Antibody variants against a multi-ubiquitin domain-containing protein

The target is a multi-ubiquitin domain-containing protein from Pseudomonadota, possibly a single domain of it: MSANENAPGQQKAKHIFINGRPTAYDGDTITYTELVALANPGGTTDGVLFSVKYTGPNMSDGSLAEGGSIKLVNGMKFDVSRTNRS

The starting antibody Fv, with each chain numbered sequentially: VH: QVQLVQSGAEVKKPGSSVKVSCKASGYTFTDSNYEWVRQAPGQGLEWMGIINPRFGSTDYNQRFKGRVTITADESTSTAYMELSSLRSEDTAVYYCARANPFSGGTLDLWGQGTLVTVSS VL: DIVMTQTPLSLSVTPGQPASISCRSSQSFDEDYDPLLLHWYLQKPGQSPQLLIYEVSNRASGVPDRFSGSGSGTDFTLKISRVEAEDVGVYYCMQVLEFPNTFGQGTKLEIK

The two are predicted to dock like this:
């Protein structure tokens, strides 16, 4: 099945990295929940709290809290990791 | 002495499996991703896959058709690559390398390589 | 898969002379993409590869300033302004725009 290279949303796709995986995301904003899901496609959560850290071009490094969202720019890199609740 | 030290050379029969280890020292193992690259004798470099040990996620080069498995053991600071159903064309030097998760896949530290020879 | 094509595949250079290695991708890198995800590695004889240039033009730690990188779109270039004996080895470009990451075929640099 071939991709449609002239789709209207092509200019809106953001090229980001999630845990080192290059990802084309169709949207201007991404949520914590979406990032966790993309980091583990088809996986289940078992109530584990995740850490979402990011960096990007011309922006300060930061963290995205549970329930949060962030505006995407091309080149953003997200690191999703399991947290230790000790 | 930041380094990646790999297990020693192996000679394998076709159809068997090999598991190569890659032990990190001198830095926090879980701050990096680990990637595997192989090089057949006299040939170029071929990317095999990546693991994020902080999450356990992996991605593989599909040309290996599910024969490669990459794992990590945080307690021993060691990444592993296992290649199954070995063929003679799998004869190569296998490298592990680390990548900063925020650097866009730059491999800034490489292991010494592990020669795997597959012969009858 | 993105194919990375290097030219030349072999290069003999008199010491002190410049060298230039080209890397062309089968898919254009998005010009809005920053940083560009094209890296260069050097594998010296008998050694593991080592990072030389990252994100098209940034020198890795310890890399002399006679090495420079440039390019955009499908065309990328590594230049050595004055080749020295320690520069012998095989140079590889690598793309990380999409998985699987892929390398060029390599360019062997020799001193003549």
């Amino acid at each position: 099945m071939s991709a449609n290279e002239n789709a209207p949303g092509q200019q809106k796709a953001k090229h980001i990295f999630i845990n080192g995986r290059p990802t084309a995301y169709d949207g201007d904003t991404i949520t914590y929940t979406e990032l966790v899901a993309l980091a583990n496609p088809g996986g289940t959560t078992d109530g584990v709290l995740f850490s979402v850290k990011y960096t990007g071009p011309n922006m300060s490094d930061g963290s995205l809290a549970e329930g949060g969202s962030i505006k995407l720019v091309n080149g953003m890199k997200f690191d999703v990791s399991r947290t230790n609740r000790s | 002495q930041v380094q990646l030290v790999q297990s020693g050379a192996e000679v394998k029969k076709p159809g068997s499996s090999v598991k190569v280890s890659c032990k990190a020292s001198g830095y926090t193992f879980t701050d990096s991703n680990y990637e595997w690259v192989r090089q057949a004798p006299g040939q170029g470099l071929e990317w095999m896959g990546i693991i994020n040990p902080r999450f356990g996620s992996t991605d593989y080069n599909q040309r290996f058709k599910g024969r490669v498995t990459i794992t990590a053991d945080e307690s021993t600071s060691t990444a592993y690559m296992e290649l199954s159903s070995l063929r003679s064309e799998d004869t190569a030097v296998y490298y592990c390398a680390r990548a900063n998760p925020f650097s866009g896949g730059t491999l800034d530290l490489w292991g010494q390589g592990t020669l795997v020879t597959v012969s009858s | 898969d993105i194919v990375m094509t290097q030219t030349p595949l072999s290069l003999s250079v008199t010491p002190g002379q410049p060298a230039s290695i080209s890397c062309r991708s089968s898919q254009s890198f998005d010009e809005d993409y920053d940083p560009l995800l094209l890296h260069w590695y050097l594998q010296k004889p008998g050694q593991s590869p080592q990072l030389l240039i990252y994100e098209v033009s940034n020198r890795a730690s310890g890399v002399p300033d006679r090495f420079s990188g440039s390019g955009s779109g499908t065309d990328f270039t590594l230049k050595i302004s004055r080749v020295e004996a320690e520069d012998v080895g095989v140079y590889y470009c690598m793309q990380v725009l999409e998985f699987p990451n892929t390398f060029g075929q390599g360019t062997k640099l020799e001193i003549k």

All structures and binding changes described here come from computation, and none has been measured.

Trial 1. VL Leu97 grazes target Pro22, and VL Asn101 has no stable contact. What do VL L97V and N101F do?

Result: The variant is predicted to bind far more tightly, and both mutations carry forward. VL Val97 still only grazes target Pro22, but VL Phe101 packs against it, a plausible source of the gain because aromatic rings pair well with proline. VH Asn33 also replaces VH Asn52 as a hydrogen-bond partner of target Asn19.

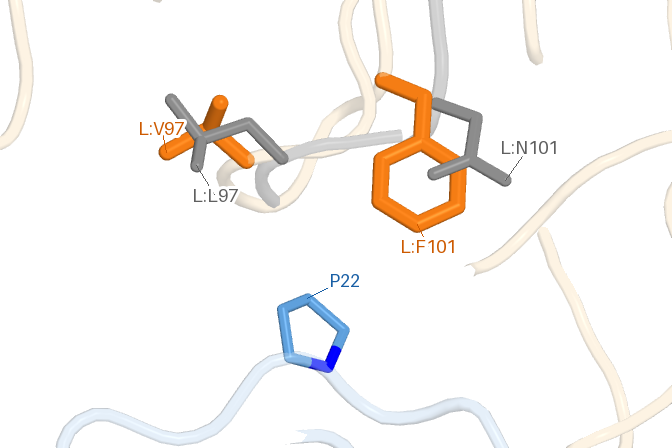
VL N101F and L97V beside target Pro22, with old side chains gray, new ones orange and the target blue. Only one of the repeated predictions is pictured each time, with dashes for its possible hydrogen bonds; only those that persist from model to model count as bonds in the text.

Trial 2. VH Pro101 rests on target Asn19, while VH Phe102 lies against target Lys53, Tyr54, Thr55, Lys77, Phe78 and Asp79. How do VH P101D and F102S fare?

Result: Predicted binding is far weaker, so both are dropped. No reliable pose emerges, but serine is probably too small to cover the ring's six-residue patch, and the new aspartate may repel target Asp79.

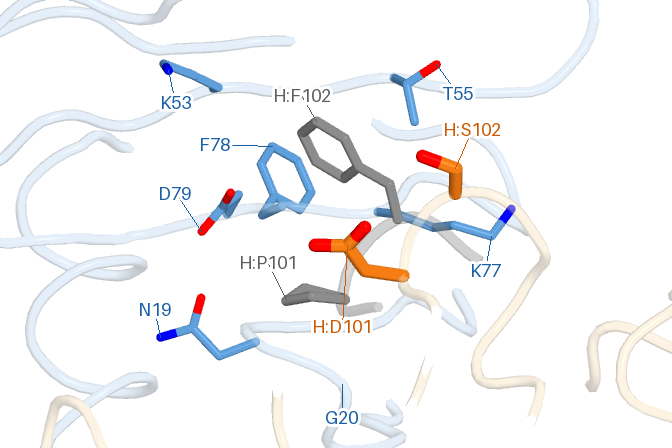
VH F102S and P101D overlaid on the earlier pose, near target Asn19, Lys53, Lys77 and Asp79.

Trial 3. VH Asn33 hydrogen-bonds to the backbone of target Asn19, VH Phe102 covers its patch, and VL Glu31 touches target Lys12. What follows from VH N33T and F102Y with VL E31D?

Result: This design is predicted to bind much more weakly and is set aside. VH Thr33 loses the hydrogen bond, VH Tyr102 loses target Lys77 and Phe78, and VL Asp31 has no lasting contact. Shorter polar groups and an added hydroxyl may each spoil a close fit.

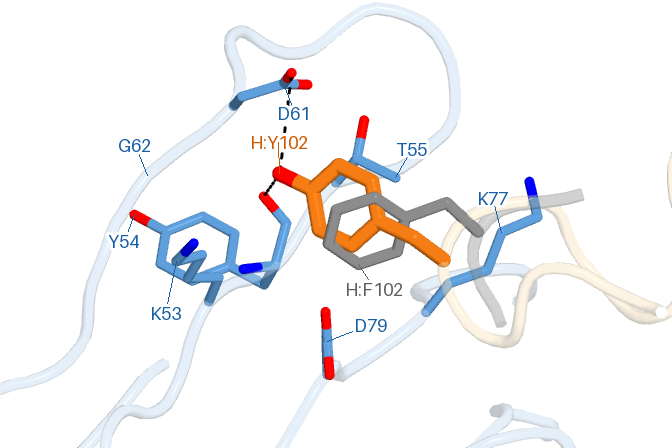
VH F102Y among target Lys53, Tyr54, Thr55, Lys77 and Asp79.

Trial 4. VH Arg54 forms a salt bridge with target Asp79, hydrogen-bonds to Val80 and Arg82, and touches Ser81. VH Ser103 and Gly104 skim target Lys77, the glycine also Phe17. What about VH R54S, S103E and G104K?

Result: Much weaker binding is predicted, and none is kept. VH Ser54 only brushes target Arg82, and the other two new residues find no stable partner. Losing the arginine's network is a likely cause, though it is not tested alone.

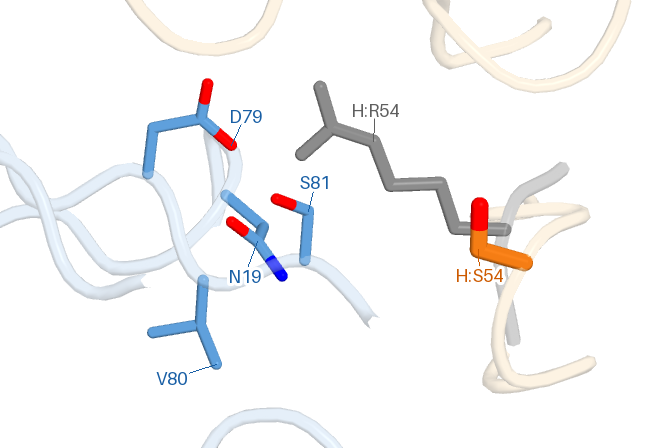
VH R54S with target Asn19, Asp79, Val80 and Ser81.

Trial 5. VL Glu31 touches target Lys12, and VL Phe101 sits on target Pro22. How does the design respond to VL E31W and F101D?

Result: It is predicted to bind far more weakly, and the pair is discarded. Its placement is uncertain. Aspartate presumably cannot replace a ring against proline, while tryptophan removes a negative charge near a lysine.

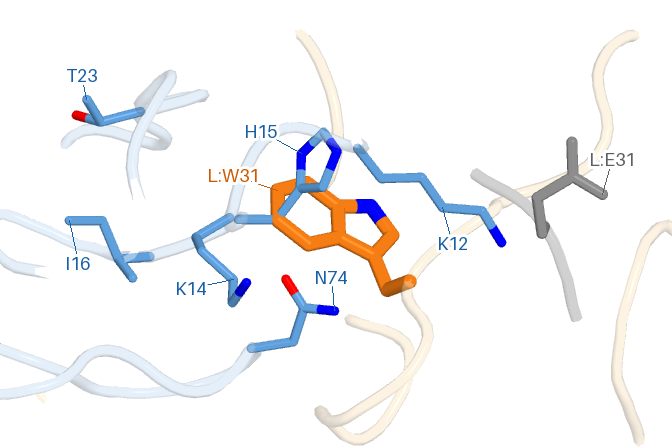
VL E31W overlaid on the earlier pose, near target Lys12, Lys14 and His15.

Trial 6. VH Phe102 spans its six target residues, and VH Gly105 just reaches target Phe17. What is the effect of VH F102V and G105Y?

Result: The prediction is far weaker binding, leaving the best design so far unchanged. The contacts cannot be read reliably. Valine is nonpolar but may lack the necessary reach, and tyrosine may crowd a spot that suits glycine.

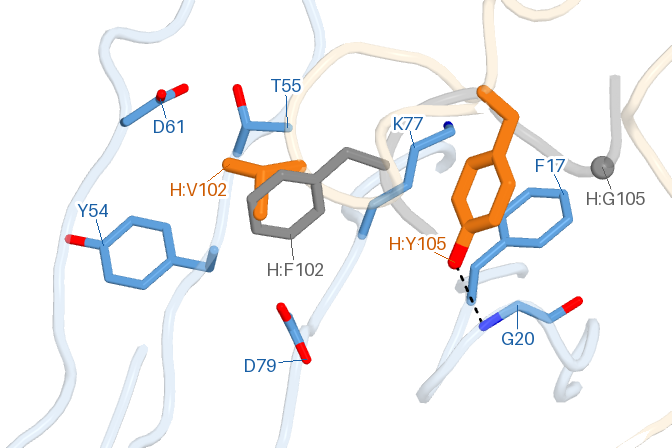
VH F102V and G105Y with target Phe17, Tyr54, Thr55, Lys77 and Asp79.

Trial 7. VL Phe99 lies against target Arg21 and Pro22, and the patch under VH Phe102 includes two target lysines. Where do VH F102E and VL F99L lead?

Result: The variant is predicted to bind much more weakly, has no dependable pose and is dropped. Nearby lysines need not favor an acid, since their long carbon chains may serve mainly as a surface for the ring. VL Leu99 may also cover less of the target.

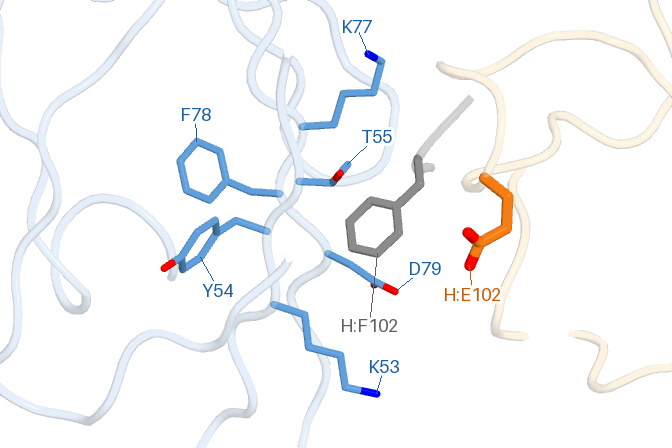
VH F102E overlaid on the earlier pose, among target Lys53, Tyr54, Lys77 and Asp79.

Trial 8. VH Phe102 counts target Asp79 among its neighbors, and VL Phe99 and Phe101 share target Pro22. What happens with VH F102K plus VL F99Y and F101H?

Result: Binding is predicted to be far weaker, and all three are rejected. No trustworthy pose is found. Every replacement is more polar than phenylalanine and is probably harder to bury.

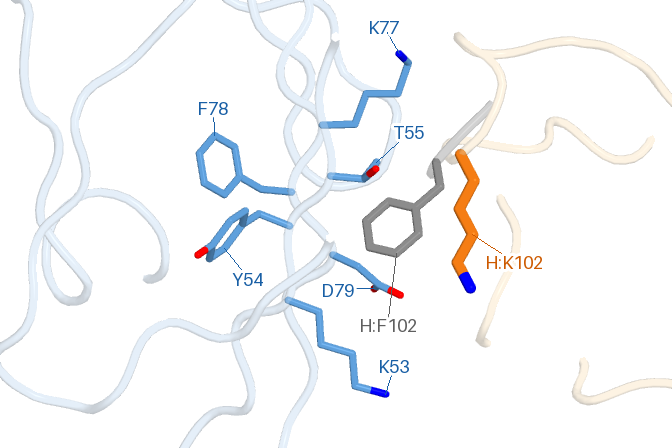
VH F102K overlaid on the earlier pose, among target Lys53, Lys77, Phe78 and Asp79.

Trial 9. VL Glu31 meets target Lys12, and VL Pro35 rests against target Asn74 and Gly75. How do VL E31D and P35S compare with the best design so far?

Result: The variant is predicted to bind more weakly and is not kept. Neither new residue holds a target contact. Aspartate may be too short to reach the lysine, and removing proline may loosen the first VL binding loop.

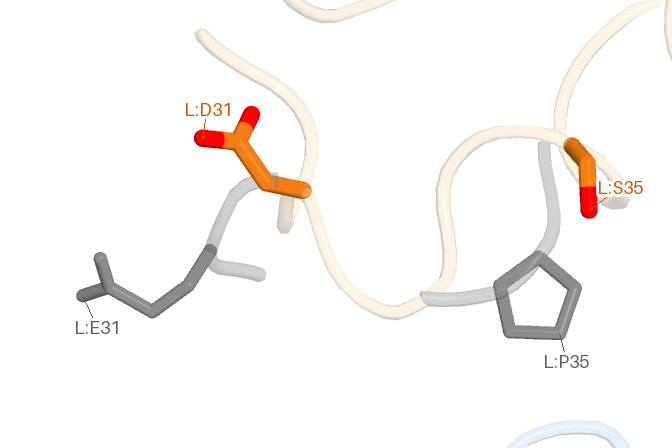
VL E31D and P35S, with the earlier binder overlaid on the new pose and no target residue near enough to draw.

Trial 10. VH Ser103 skims target Lys77, and VL Asp30 lies against target His15. What comes of VH S103E and VL D30R?

Result: The design is predicted to bind far more weakly, so neither stays. VH Glu103 does form a salt bridge with target Lys77, but VL Arg30 hardly reaches target His15, and VH Arg54 loses its hydrogen bond to target Val80. Such losses may outweigh one new charge pair.

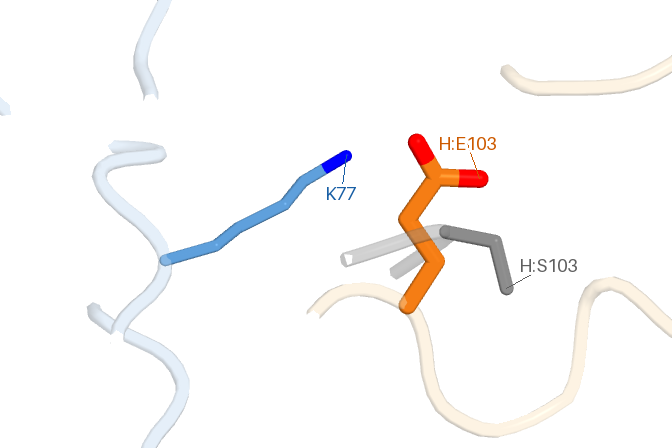
VH S103E beside target Lys77.

Trial 11. VL Glu31 touches target Lys12, VL Asp34 grazes target His15 and Asn74, and VL Phe99 covers target Arg21 and Pro22. What do VL E31S, D34V and F99R bring?

Result: Predicted binding falls sharply, and the set is discarded. The pose is unreliable, but an arginine in place of the ring could repel target Arg21. The two lost acids may also matter.

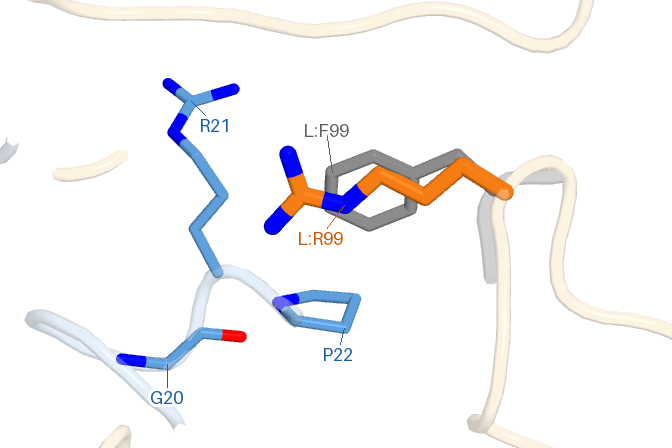
VL F99R overlaid on the earlier pose, near target Gly20, Arg21 and Pro22.

Trial 12. VH Phe55 nestles against target Ala39, Asn40, Phe50 and Arg82, while VH Ser57 brushes target Arg21 and Ala39. How do VH F55L and S57T fare?

Result: This variant is predicted to bind more tightly and becomes the best design so far. VH Leu55 retains target Ala39, Phe50 and Arg82, suggesting that the site accepts either bulky nonpolar residue. VH Thr57 makes only glancing contacts, and nothing in the contacts clearly explains the gain.

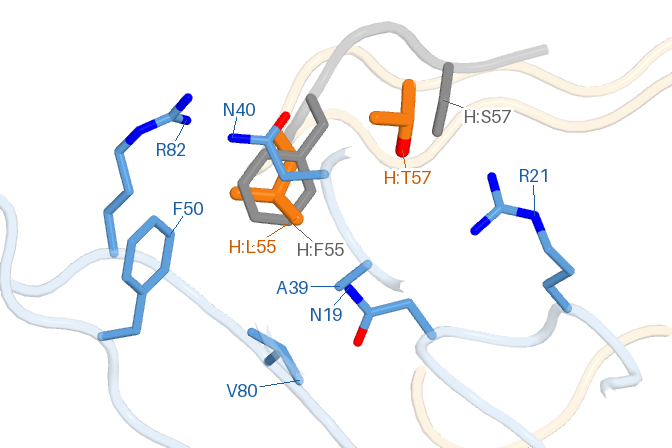
VH F55L and S57T with target Arg21, Ala39, Asn40, Phe50 and Arg82.

Trial 13. VH Ser103 now packs against target Phe17 and Lys77, and VL Val96 grazes target Phe17 and Pro22. What about VH S103E with VL V96A?

Result: Much weaker binding is predicted, and both are dropped. VH Glu103 only skims target Lys77, while VL Ala96 keeps the same faint contacts. All three variants carrying this glutamate fare poorly, hinting that a small residue fits better, although each has other mutations.

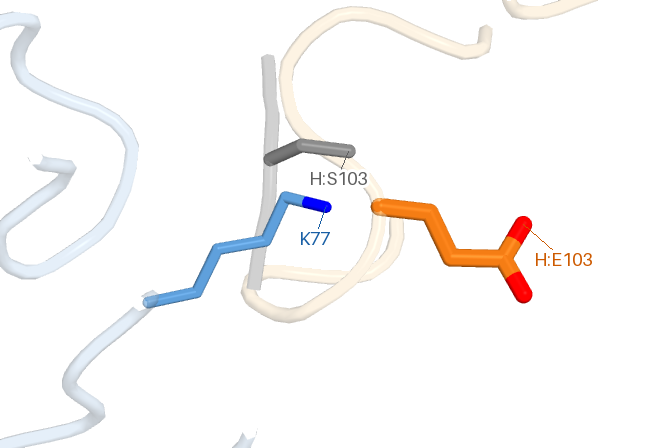
VH S103E near target Lys77, with the earlier binder overlaid on the new pose.

Trial 14. VH Asn52 lightly touches target Asn19 and Val80, and VL Leu36 rests on target Gly75. What follows from VH N52L and VL L36R?

Result: The variant is predicted to bind far more weakly and is set aside. VH Leu52 packs against target Asn19 and VL Arg36 against target Pro57, but the arginine also lands near target Lys77. Repulsion between those positive charges is a plausible cause.

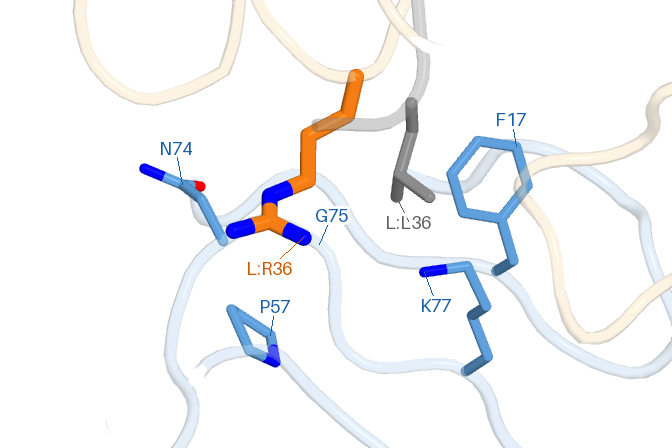
VL L36R with target Phe17, Pro57, Gly75 and Lys77.

Trial 15. VH Leu55 contacts target Ala39, Phe50 and Arg82, while VL Asp34 and Leu37 have no stable partners. What is the effect of VH L55F with VL D34Y and L37F?

Result: The design is predicted to bind more tightly, and all three carry forward. VL Phe37 reaches target His15 and Phe17, and VL Val96 settles against that same phenylalanine. The restored VH Phe55 meets target Asn40, Phe50, Val80 and Arg82, while VL Tyr34 has no lasting contact. Added nonpolar packing around target Phe17 may explain the gain, but no mutation is isolated.

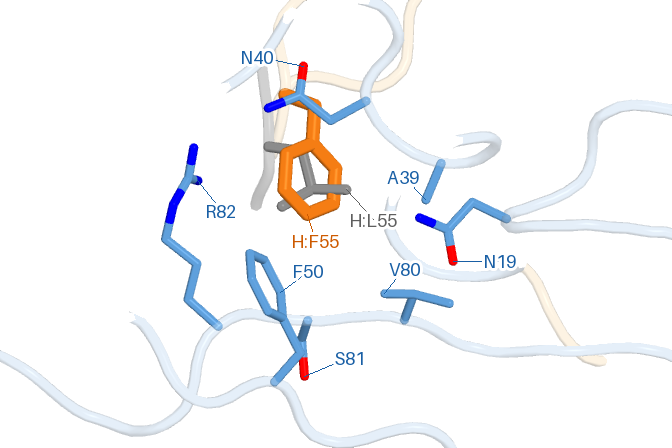
VH L55F among target Ala39, Asn40, Phe50, Val80 and Arg82.

Trial 16. VH Arg54 engages target Asp79 through Arg82, and VH Phe102 covers its usual patch. How does the design respond to VH R54S and F102E?

Result: It is predicted to bind much more weakly, and neither is kept. VH Ser54 retains only a backbone hydrogen bond to target Arg82, and VH Glu102 loses the ring's packing. Target Asp79 thus trades a positive partner for a negative neighbor, which is probably costly.

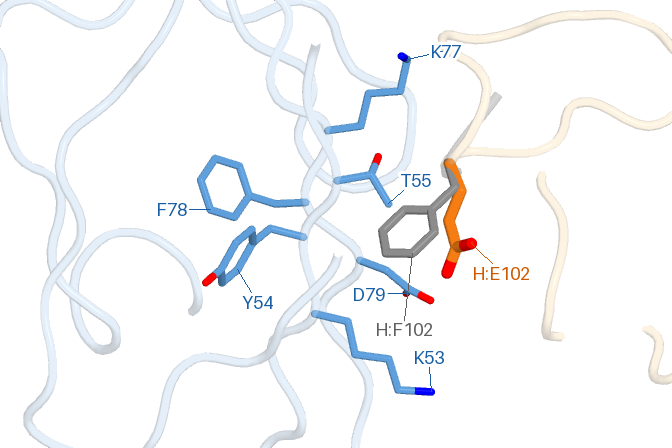
VH F102E among target Lys53, Tyr54, Thr55, Lys77, Phe78 and Asp79.

Trial 17. VH Asp59 forms a salt bridge with target Arg21, and VL Phe101 sits on target Pro22. What do VH D59Y and VL F101V do?

Result: Predicted binding is far weaker, so both are rejected. VH Tyr59 merely brushes target Arg21, and VL Val101 makes no stable contact. The missing charge pair and the missing ring could both contribute.

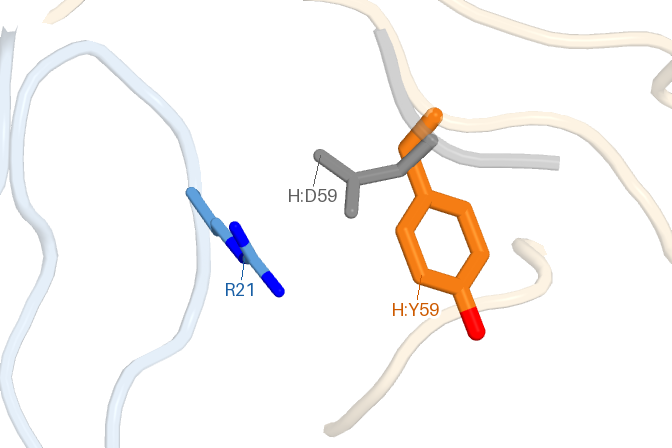
VH D59Y beside target Arg21.

The best design overall comes from trial 15 and is predicted to bind far more tightly than the start. It carries VH S57T and VL D34Y, L37F, L97V and N101F: VH: QVQLVQSGAEVKKPGSSVKVSCKASGYTFTDSNYEWVRQAPGQGLEWMGIINPRFGTTDYNQRFKGRVTITADESTSTAYMELSSLRSEDTAVYYCARANPFSGGTLDLWGQGTLVTVSS VL: DIVMTQTPLSLSVTPGQPASISCRSSQSFDEDYYPLFLHWYLQKPGQSPQLLIYEVSNRASGVPDRFSGSGSGTDFTLKISRVEAEDVGVYYCMQVVEFPFTFGQGTKLEIK

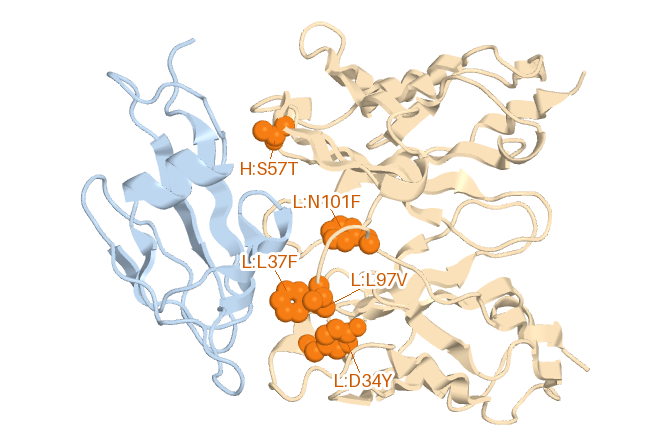
The final complex, with the target pale blue, the binder pale orange and side chains that differ from the start as orange spheres.

Against this target, the predictions favor broad nonpolar side chains at several sites. VH Phe102 covers target Lys53 to Thr55 and Lys77 to Asp79, and every variant replacing it fares poorly, even with tyrosine, though always alongside other mutations. VL Phe99 and Phe101 share target Pro22, VL Phe37 covers target His15 and Phe17, and VH position 55 takes phenylalanine or leucine against target Phe50.

Around these sites, the predictions favor matched polar partners: VH Arg54 with target Asp79, VH Asp59 with target Arg21, VL Glu55 with target Lys77, and VH Asn33 with the backbone of target Asn19. They argue against small or charged replacements for VH Phe102, VL Phe99 and VL Phe101, against breaking the VH salt bridges, and against placing like charges beside target Lys77 or Asp79. Glutamate at VH position 103 also appears unhelpful, even when it forms a salt bridge.